# A minibinder for a MarR family regulator

The target is a MarR family transcriptional regulator from Pseudomonadota.

Target sequence: MNQEADSLLQLGSILTNIFSLYDRWAKEQGINPTTFSILYSLYPEETCTQSDICTLWGIAKQTISTQSNDLMDRGLLHIEQDNDNRRRKLLRLTDAGRDYARPFVEPLHRAEEKAFATLGPELGQQLLRGAAQFQSAFAAELAGSEAKED

Starting binder sequence: MSIREKEREIYLKLMILGFKVRAYYKMKAAAGDEGYDEDDEPADAAAIRLHDAASSFFELQFKGELSSEIADEIIEILDEVDEVLNRLLQ

All structures and outcomes described here are computational predictions, not measurements.

## The first helix and its adjoining loop

The first step makes the substitution R8->Q in the binder's first helix, where the arginine only grazes target L9. If this change is made, binding is likely to be better, and the variant becomes the parent, the design on which further substitutions are made. Glutamine grazes the same leucine, while binder R22 loses a hydrogen bond to the backbone of target W57. These contacts do not explain the gain.

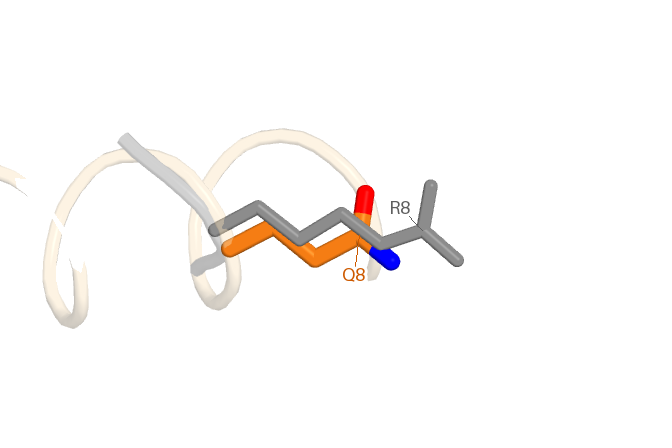
R8->Q, with the old side chain gray and the new one orange; target residues, blue in other close-ups, are too distant to be drawn. Dashes in these pictures mark polar contacts in a single prediction; the description keeps to bonds found in a majority of the models.

Step 2 combines L17->V, K28->R and E34->D. Binder L17 has no lasting target contact, K28 brushes target K61, and loop residue E34 rests on target S51 and forms a salt bridge with target R88. The thing to know about this trio is that it strengthens the predicted interaction, so it is carried forward. The shorter D34 gives up the salt bridge but hydrogen-bonds to target T49 and S51 and the backbone of target Q50, S51 and K89. That network may outweigh placing R28 near the like charges of target K61 and R87, though no substitution is tested alone.

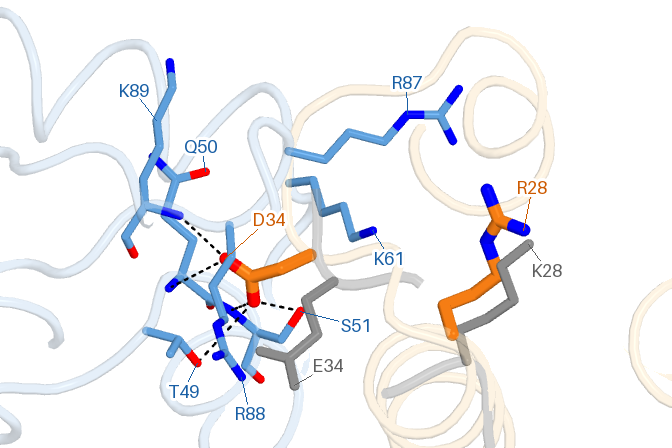
E34->D and K28->R, with target T49, Q50, S51, K61, R87, R88 and K89.

Step 3 brings L12->Y, D44->W and Q90->H. Binder L12 lies against target L8 and L9, and Q90 skims target E146. In the second helix, D44 sits on target A60, K61 and Q62, hydrogen-bonding to the backbone of the latter two. With these on the binder, predicted binding is far down against the parent, which stays. The variant cannot be placed reliably on the target. Replacing a small hydrogen-bond acceptor at 44 with a bulky ring is one plausible cause.

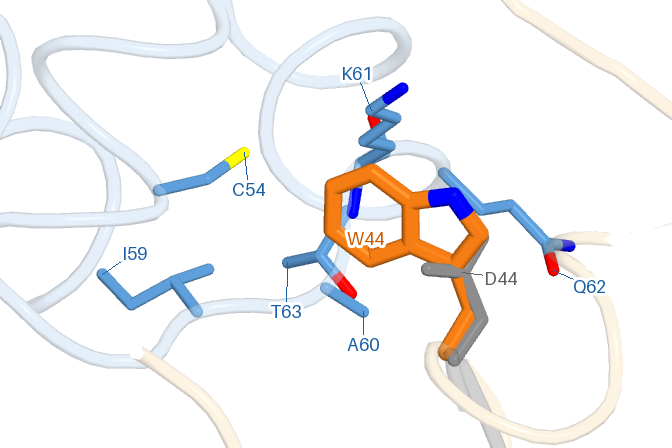
D44->W laid onto the parent's pose, near target A60, K61, Q62 and T63.

Step 4 tries Q8->I, replacing the glutamine that grazes target L9. All told, this variant is predicted to bind far more weakly, and it is dropped. Isoleucine packs against target A5 and L9, but binder L12, L14 and M15 lose their packing on target L9, T16 and L11, respectively. The new hydrophobic contact may come at the price of shifting the helix.

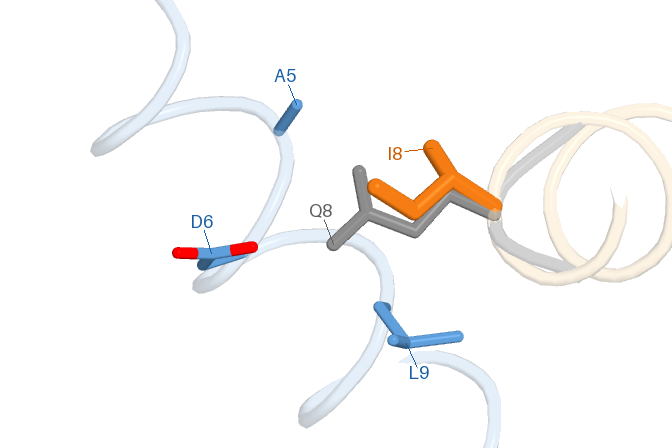
Q8->I beside target A5, D6 and L9, with the parent laid onto the new pose.

Step 5 joins R22->K, D34->I and L89->D. Binder R22 hydrogen-bonds to the backbone of target L56 and W57, D34 holds its polar network, and L89 lightly touches target E146. With these substitutions, the binder likely ranks far below the parent, and none is kept. Lysine retains the bond to target L56 alone, I34 merely leans on target R87, and D89 puts a negative charge near target E146. Lost hydrogen bonds and added repulsion could both contribute.

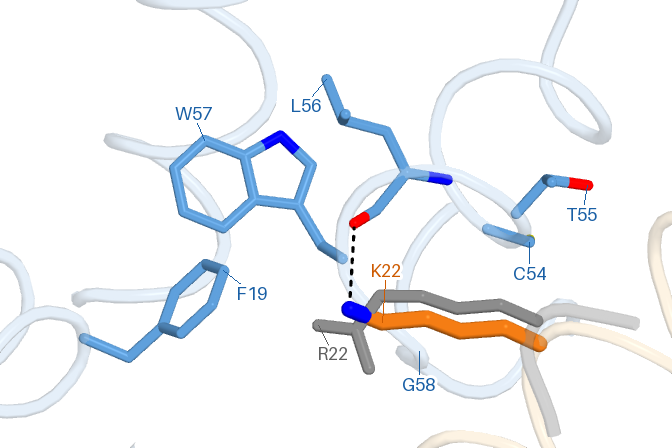
R22->K, with target T55, L56, W57 and G58.

## The two helices along the target's surface

Step 6 makes M27->R, A29->G and F58->N. Binder M27 has no stable partner, A29 brushes target S51, and F58, in the second helix, lies on target T16 and S20. According to the structural model, the set increases binding, and it forms the new parent. R27 remains free, while G29 and N58 touch the target only lightly. Elsewhere, binder R22 gains a hydrogen bond to the backbone of target T55, and D34 a backbone-to-backbone bond with target R87, though some other contacts lapse. The benefit may lie in this resettling, which cannot be assigned to one substitution.

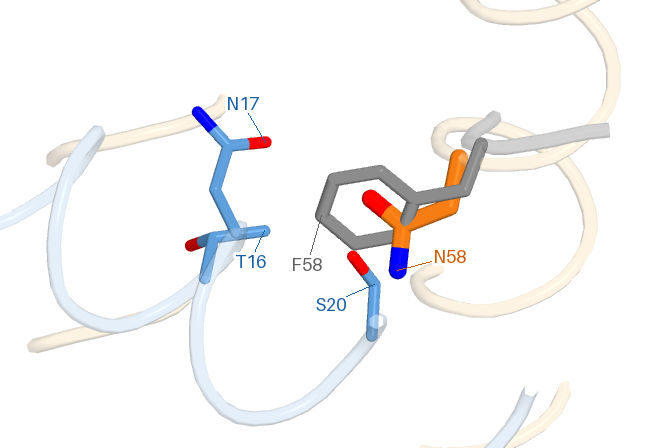
F58->N, with target T16, N17 and S20.

Step 7 pairs L14->M with D44->I. Binder L14 grazes target T16, and D44 still bonds to the backbone of target K61 and Q62. If both changes are made, binding is likely to be far poorer, so the parent stands. No dependable bound arrangement emerges. Isoleucine's side chain cannot accept hydrogen bonds, which again casts suspicion on position 44.

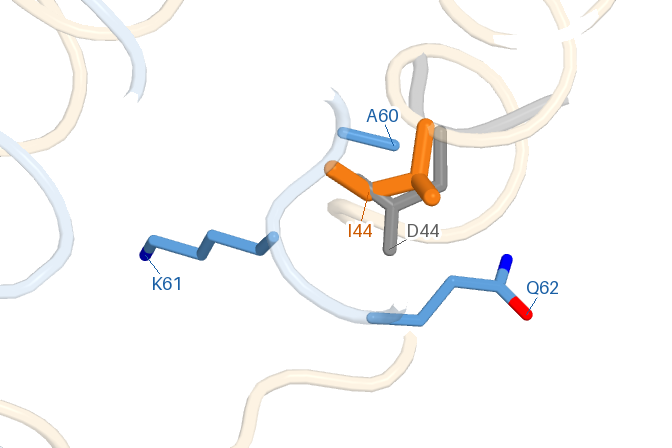
D44->I laid onto the parent's pose, with target A60, K61 and Q62.

Step 8 is F19->L, at a first-helix position that meets target F134 and F138. The thing to know here is that the predicted interaction is essentially unchanged, and the parent keeps F19. Leucine reaches only target F138, suggesting that a smaller hydrophobic group suffices at this aromatic patch.

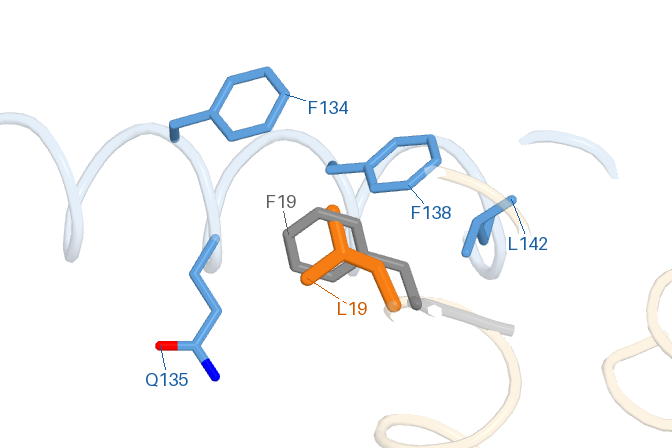
F19->L, with target F134, Q135, F138 and L142.

Step 9 introduces P42->S and Q61->K in the binder's second helix, where neither original residue steadily contacts the target. With this pair on the binder, predicted binding is up, and both pass into the parent. Neither new residue engages the target either. Binder D34 picks up a bond to the backbone of target K89 and D40 packs against target K61, while D44 stops packing on target Q62. Removing a helical proline might ease the local geometry, but the cause is uncertain.

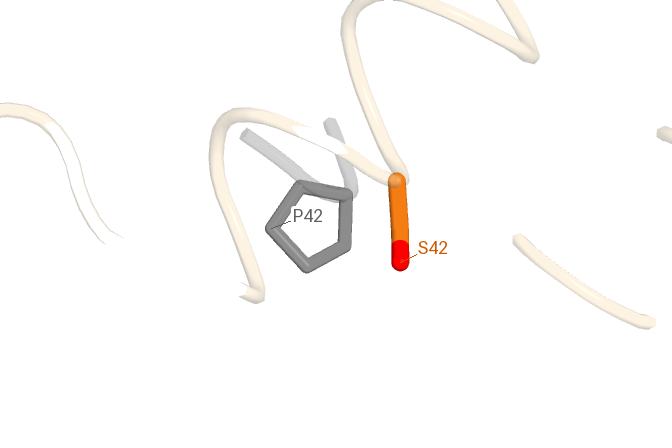
P42->S, with no target residue near enough to be drawn.

Step 10 tests K26->Y and H51->Y. Binder K26 rests on target T55 and bonds to it through its own backbone, while H51 just reaches target D23. All told, the variant is expected to bind more weakly and is set aside. Y26 preserves the old contacts, and Y51 adds a hydrogen bond to target D23, so the contacts leave the decline unexplained.

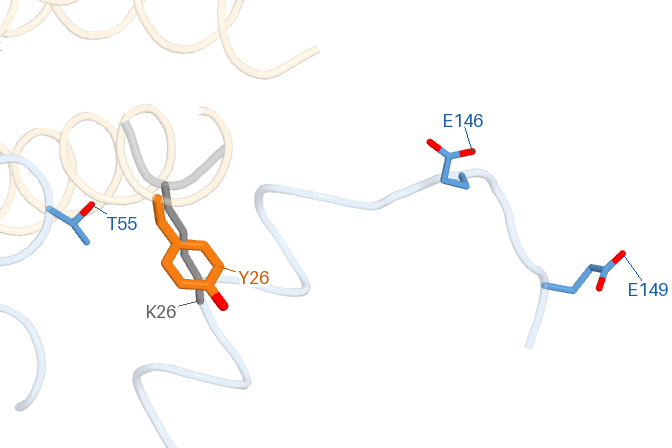
K26->Y, with target T55, E146 and E149.

Step 11 makes N58->H, where the asparagine skims target T16 and S20. With histidine, the binder likely ranks alongside the parent, which is retained. The ring packs against target T16, but such packing seems to count for little, consistent with the earlier tolerance for losing F58.

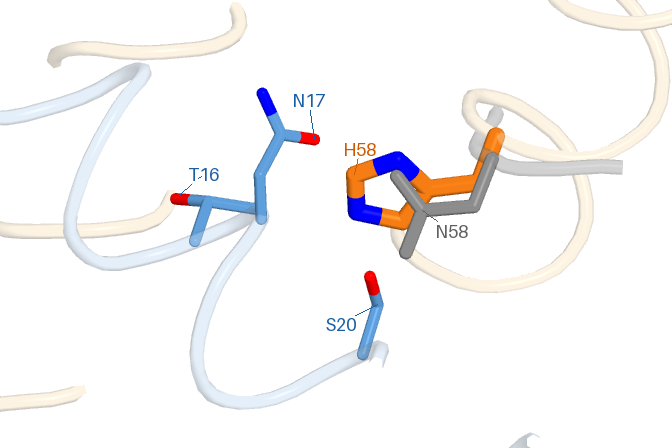
N58->H, with target T16, N17 and S20.

## The binder's loop and the region around target G58 and K61

Step 12 combines R27->Y and Y36->T. Binder R27 lacks a steady contact, whereas Y36, in the loop, lies against target Q62. According to the structural model, the pair decreases binding, and it is not adopted. Y27 finds no partner, and T36 bonds through its backbone to target R87. That arginine trades its salt bridge with binder D33 for bridges with D37 and D40. Losing the ring at 36 and rearranging the loop may cost more than the new bonds return.

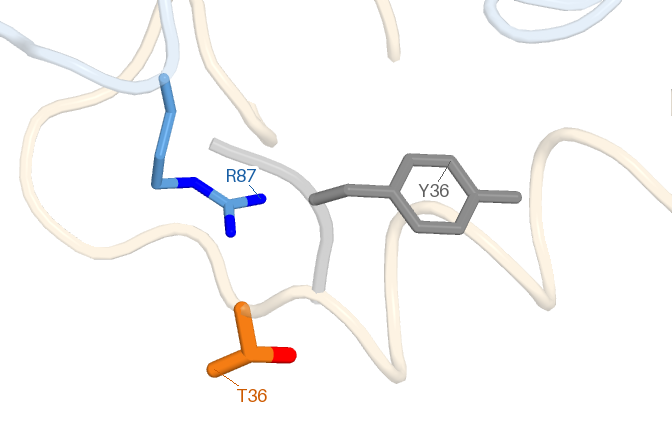
Y36->T and target R87, with the parent laid onto the new pose.

Step 13 makes L14->V, V21->E and R28->L. Binder L14 grazes target T16, V21 sits against target G58, and R28 is near target K61. If all three are made, binding is likely to be far poorer, and the parent remains. No trustworthy pose is found. Packing against glycine means lying close to the backbone, where a longer, charged glutamate may fit badly, although the other substitutions cannot be excluded.

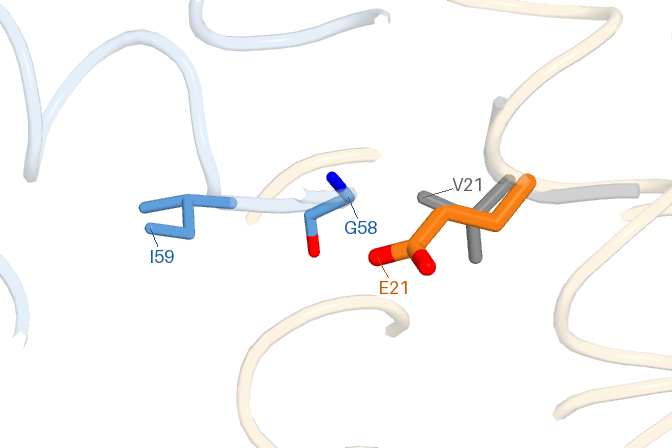
V21->E, with target G58 and I59.

Step 14 places G32->W in the loop, where the glycine's backbone hydrogen-bonds to target N85. The thing to know about this substitution is that it greatly weakens the predicted interaction, so glycine stays. Tryptophan contacts target Q50, S51, C54 and K61. However, binder R22 loses its packing on target W57, Y25 its packing on target K61, and D33 its salt bridge with target R87. The large ring appears to make room by displacing established contacts.

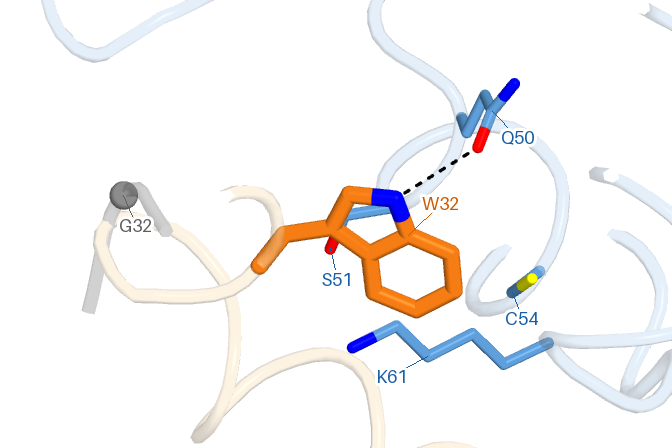
G32->W among target Q50, S51, C54 and K61, with the parent laid onto the new pose.

Step 15 brings M15->W, R22->N and L89->S. Binder M15 nestles against target L11, G12 and L15, R22 bonds to the backbone of target T55, L56 and W57, and L89 has no steady partner. All told, the variant is predicted to bind much more weakly and is discarded. W15 extends to target F134 and F138, and S89 brushes target E146. N22 makes none of arginine's hydrogen bonds, and its short reach is a likely contributor.

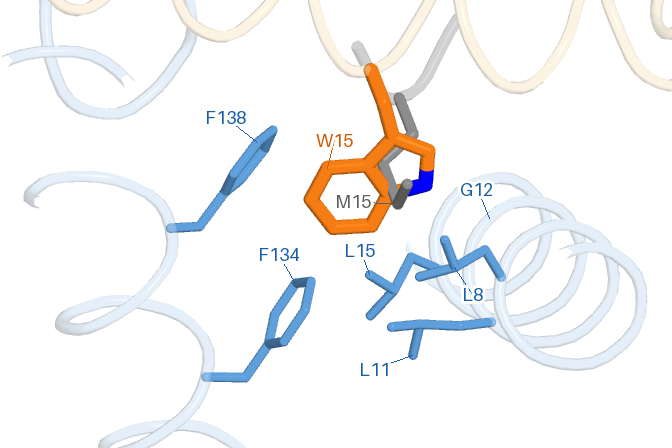
M15->W, with target L8, L11, G12, L15, F134 and F138.

Step 16 pairs Q8->R with D44->E. Binder Q8 now packs against target L9, and D44 bonds to the backbone of target K61 and Q62. With this pair, the binder likely ranks far below the parent, which is kept. Its position on the target becomes uncertain. R8 allowed a defined interface in the starting design, so glutamate is the stronger suspect: it keeps the charge, but its extra methylene may misplace the carboxylate.

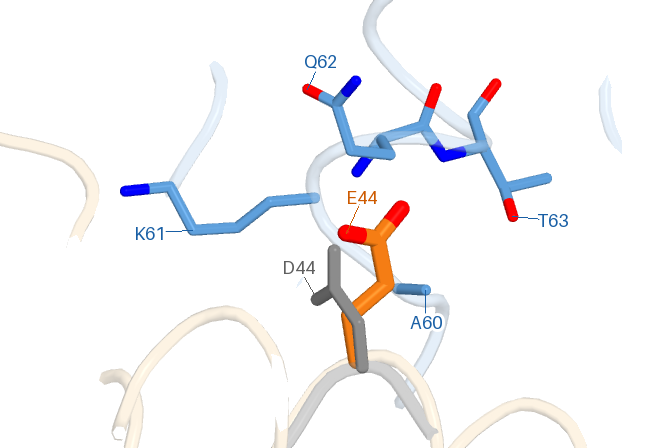
D44->E laid onto the parent's pose, with target A60, K61, Q62 and T63.

Step 17 combines M15->F, R22->L and D40->Y. Binder M15 and R22 hold the contacts described in step 15, and D40 forms a salt bridge with target K61. According to the structural model, the set sharply decreases binding, and it is left behind. F15 keeps methionine's partners and adds target F134 and F138, but L22 makes only glancing contacts, and Y40 touches target K61 without a salt bridge. Extra aromatic packing apparently fails to offset the lost polar interactions.

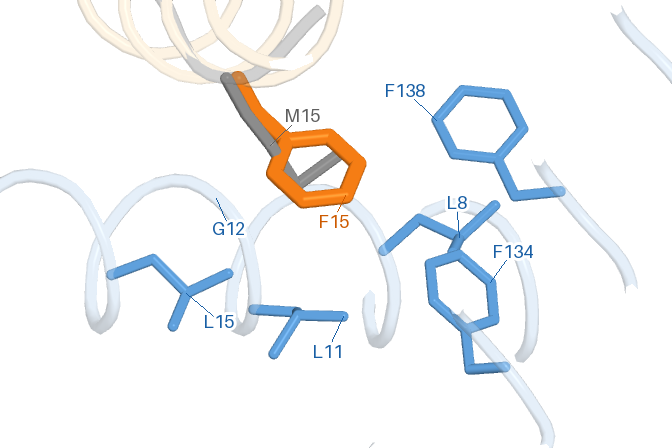
M15->F, with target L8, L11, G12, L15, F134 and F138.

Step 18 puts K26->P and A30->K into the first helix. Binder K26 packs against and bonds to target T55, while A30 has no regular contact. If these changes are made, binding is likely to be far poorer, and neither is retained. The complex has no reliable geometry. Proline lacks the amide hydrogen a helix needs and may distort this segment, though its effect is not separated from that of K30.

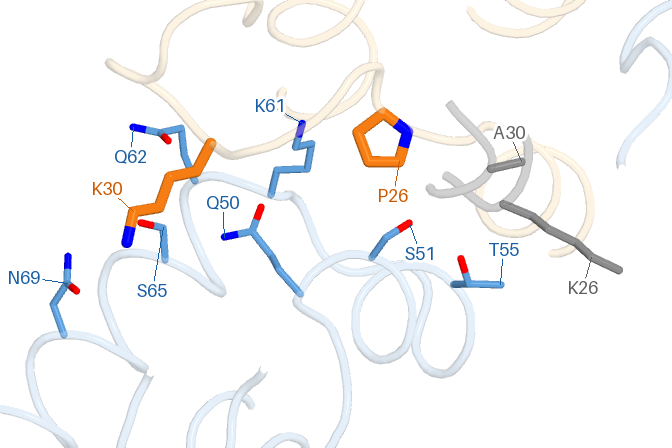
K26->P and A30->K laid onto the parent's pose, near target Q50, S51, T55, K61 and Q62.

## The edge at target T16

Step 19 makes L14->N and N58->H. Both original residues graze target T16, and N58 also brushes target S20. The thing to know about the pair is that it leaves the predicted interaction about the same, so the parent is unchanged. N14 hydrogen-bonds to target T16 and H58 packs against target T16 and S20, while binder R22 loses packing on target W57. A hydrogen bond here may do little more than replace one with water.

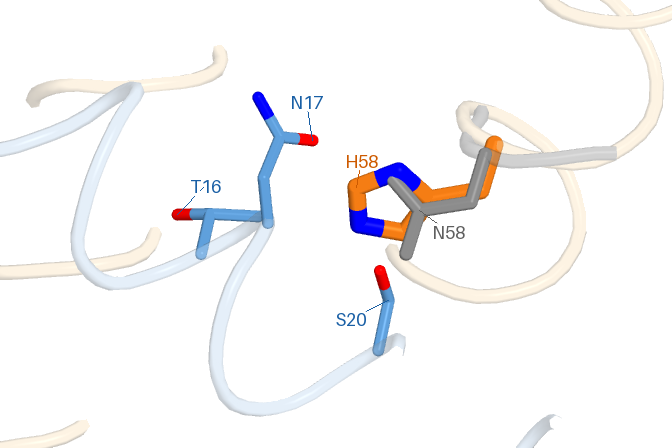
N58->H, shown with target T16, N17 and S20.

## What the target asks of a binder

The best design is the parent established in step 9, carrying R8->Q, L17->V, M27->R, K28->R, A29->G, E34->D, P42->S, F58->N and Q61->K. It is predicted to bind far better than the starting design, and its interface is modelled with confidence.

Final binder sequence: MSIREKEQEIYLKLMIVGFKVRAYYKRRGAAGDDGYDEDDESADAAAIRLHDAASSFNELKFKGELSSEIADEIIEILDEVDEVLNRLLQ

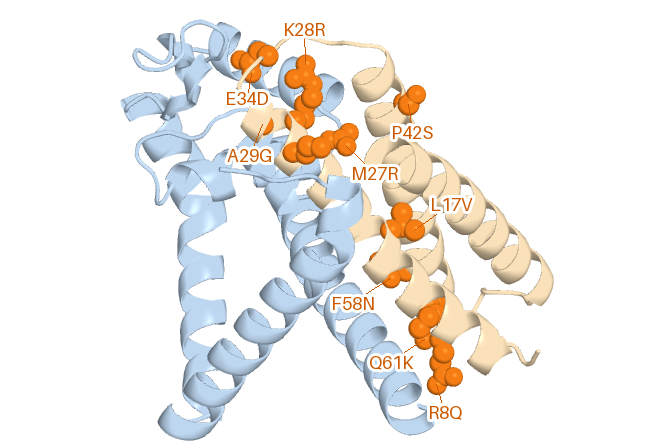
The final complex, with the target pale blue, the binder pale orange and side chains that differ from the start as orange spheres.

Along the binder's first helix, the predictions favor a largely hydrophobic face, with Y11, L12 and M15 against the target helix spanning L8 to T16. Glutamine is preferred to arginine or isoleucine at binder position 8, and either phenylalanine or leucine at 19 serves against target F138.

Around target T55 to Q62, they favor close packing by binder V21, Y25, A47 and I48, together with side chains that bond to the target's backbone: a long arginine donor at 22 and a short aspartate acceptor at 44. Every variant replacing either is predicted to be far worse, although each also carries other substitutions. The favored binder loop keeps glycine at 32, aspartate at 34 and tyrosine at 36, and acidic binder D33 and D40 pair with target R87 and K61, respectively.

The predictions disfavor bulk at binder position 32 and, less certainly, charge at 21 or proline at 26. Added contacts from 14 and 58 near target T16 bring no clear benefit, and larger hydrophobic side chains tend to fare poorly when existing contacts are lost along the way.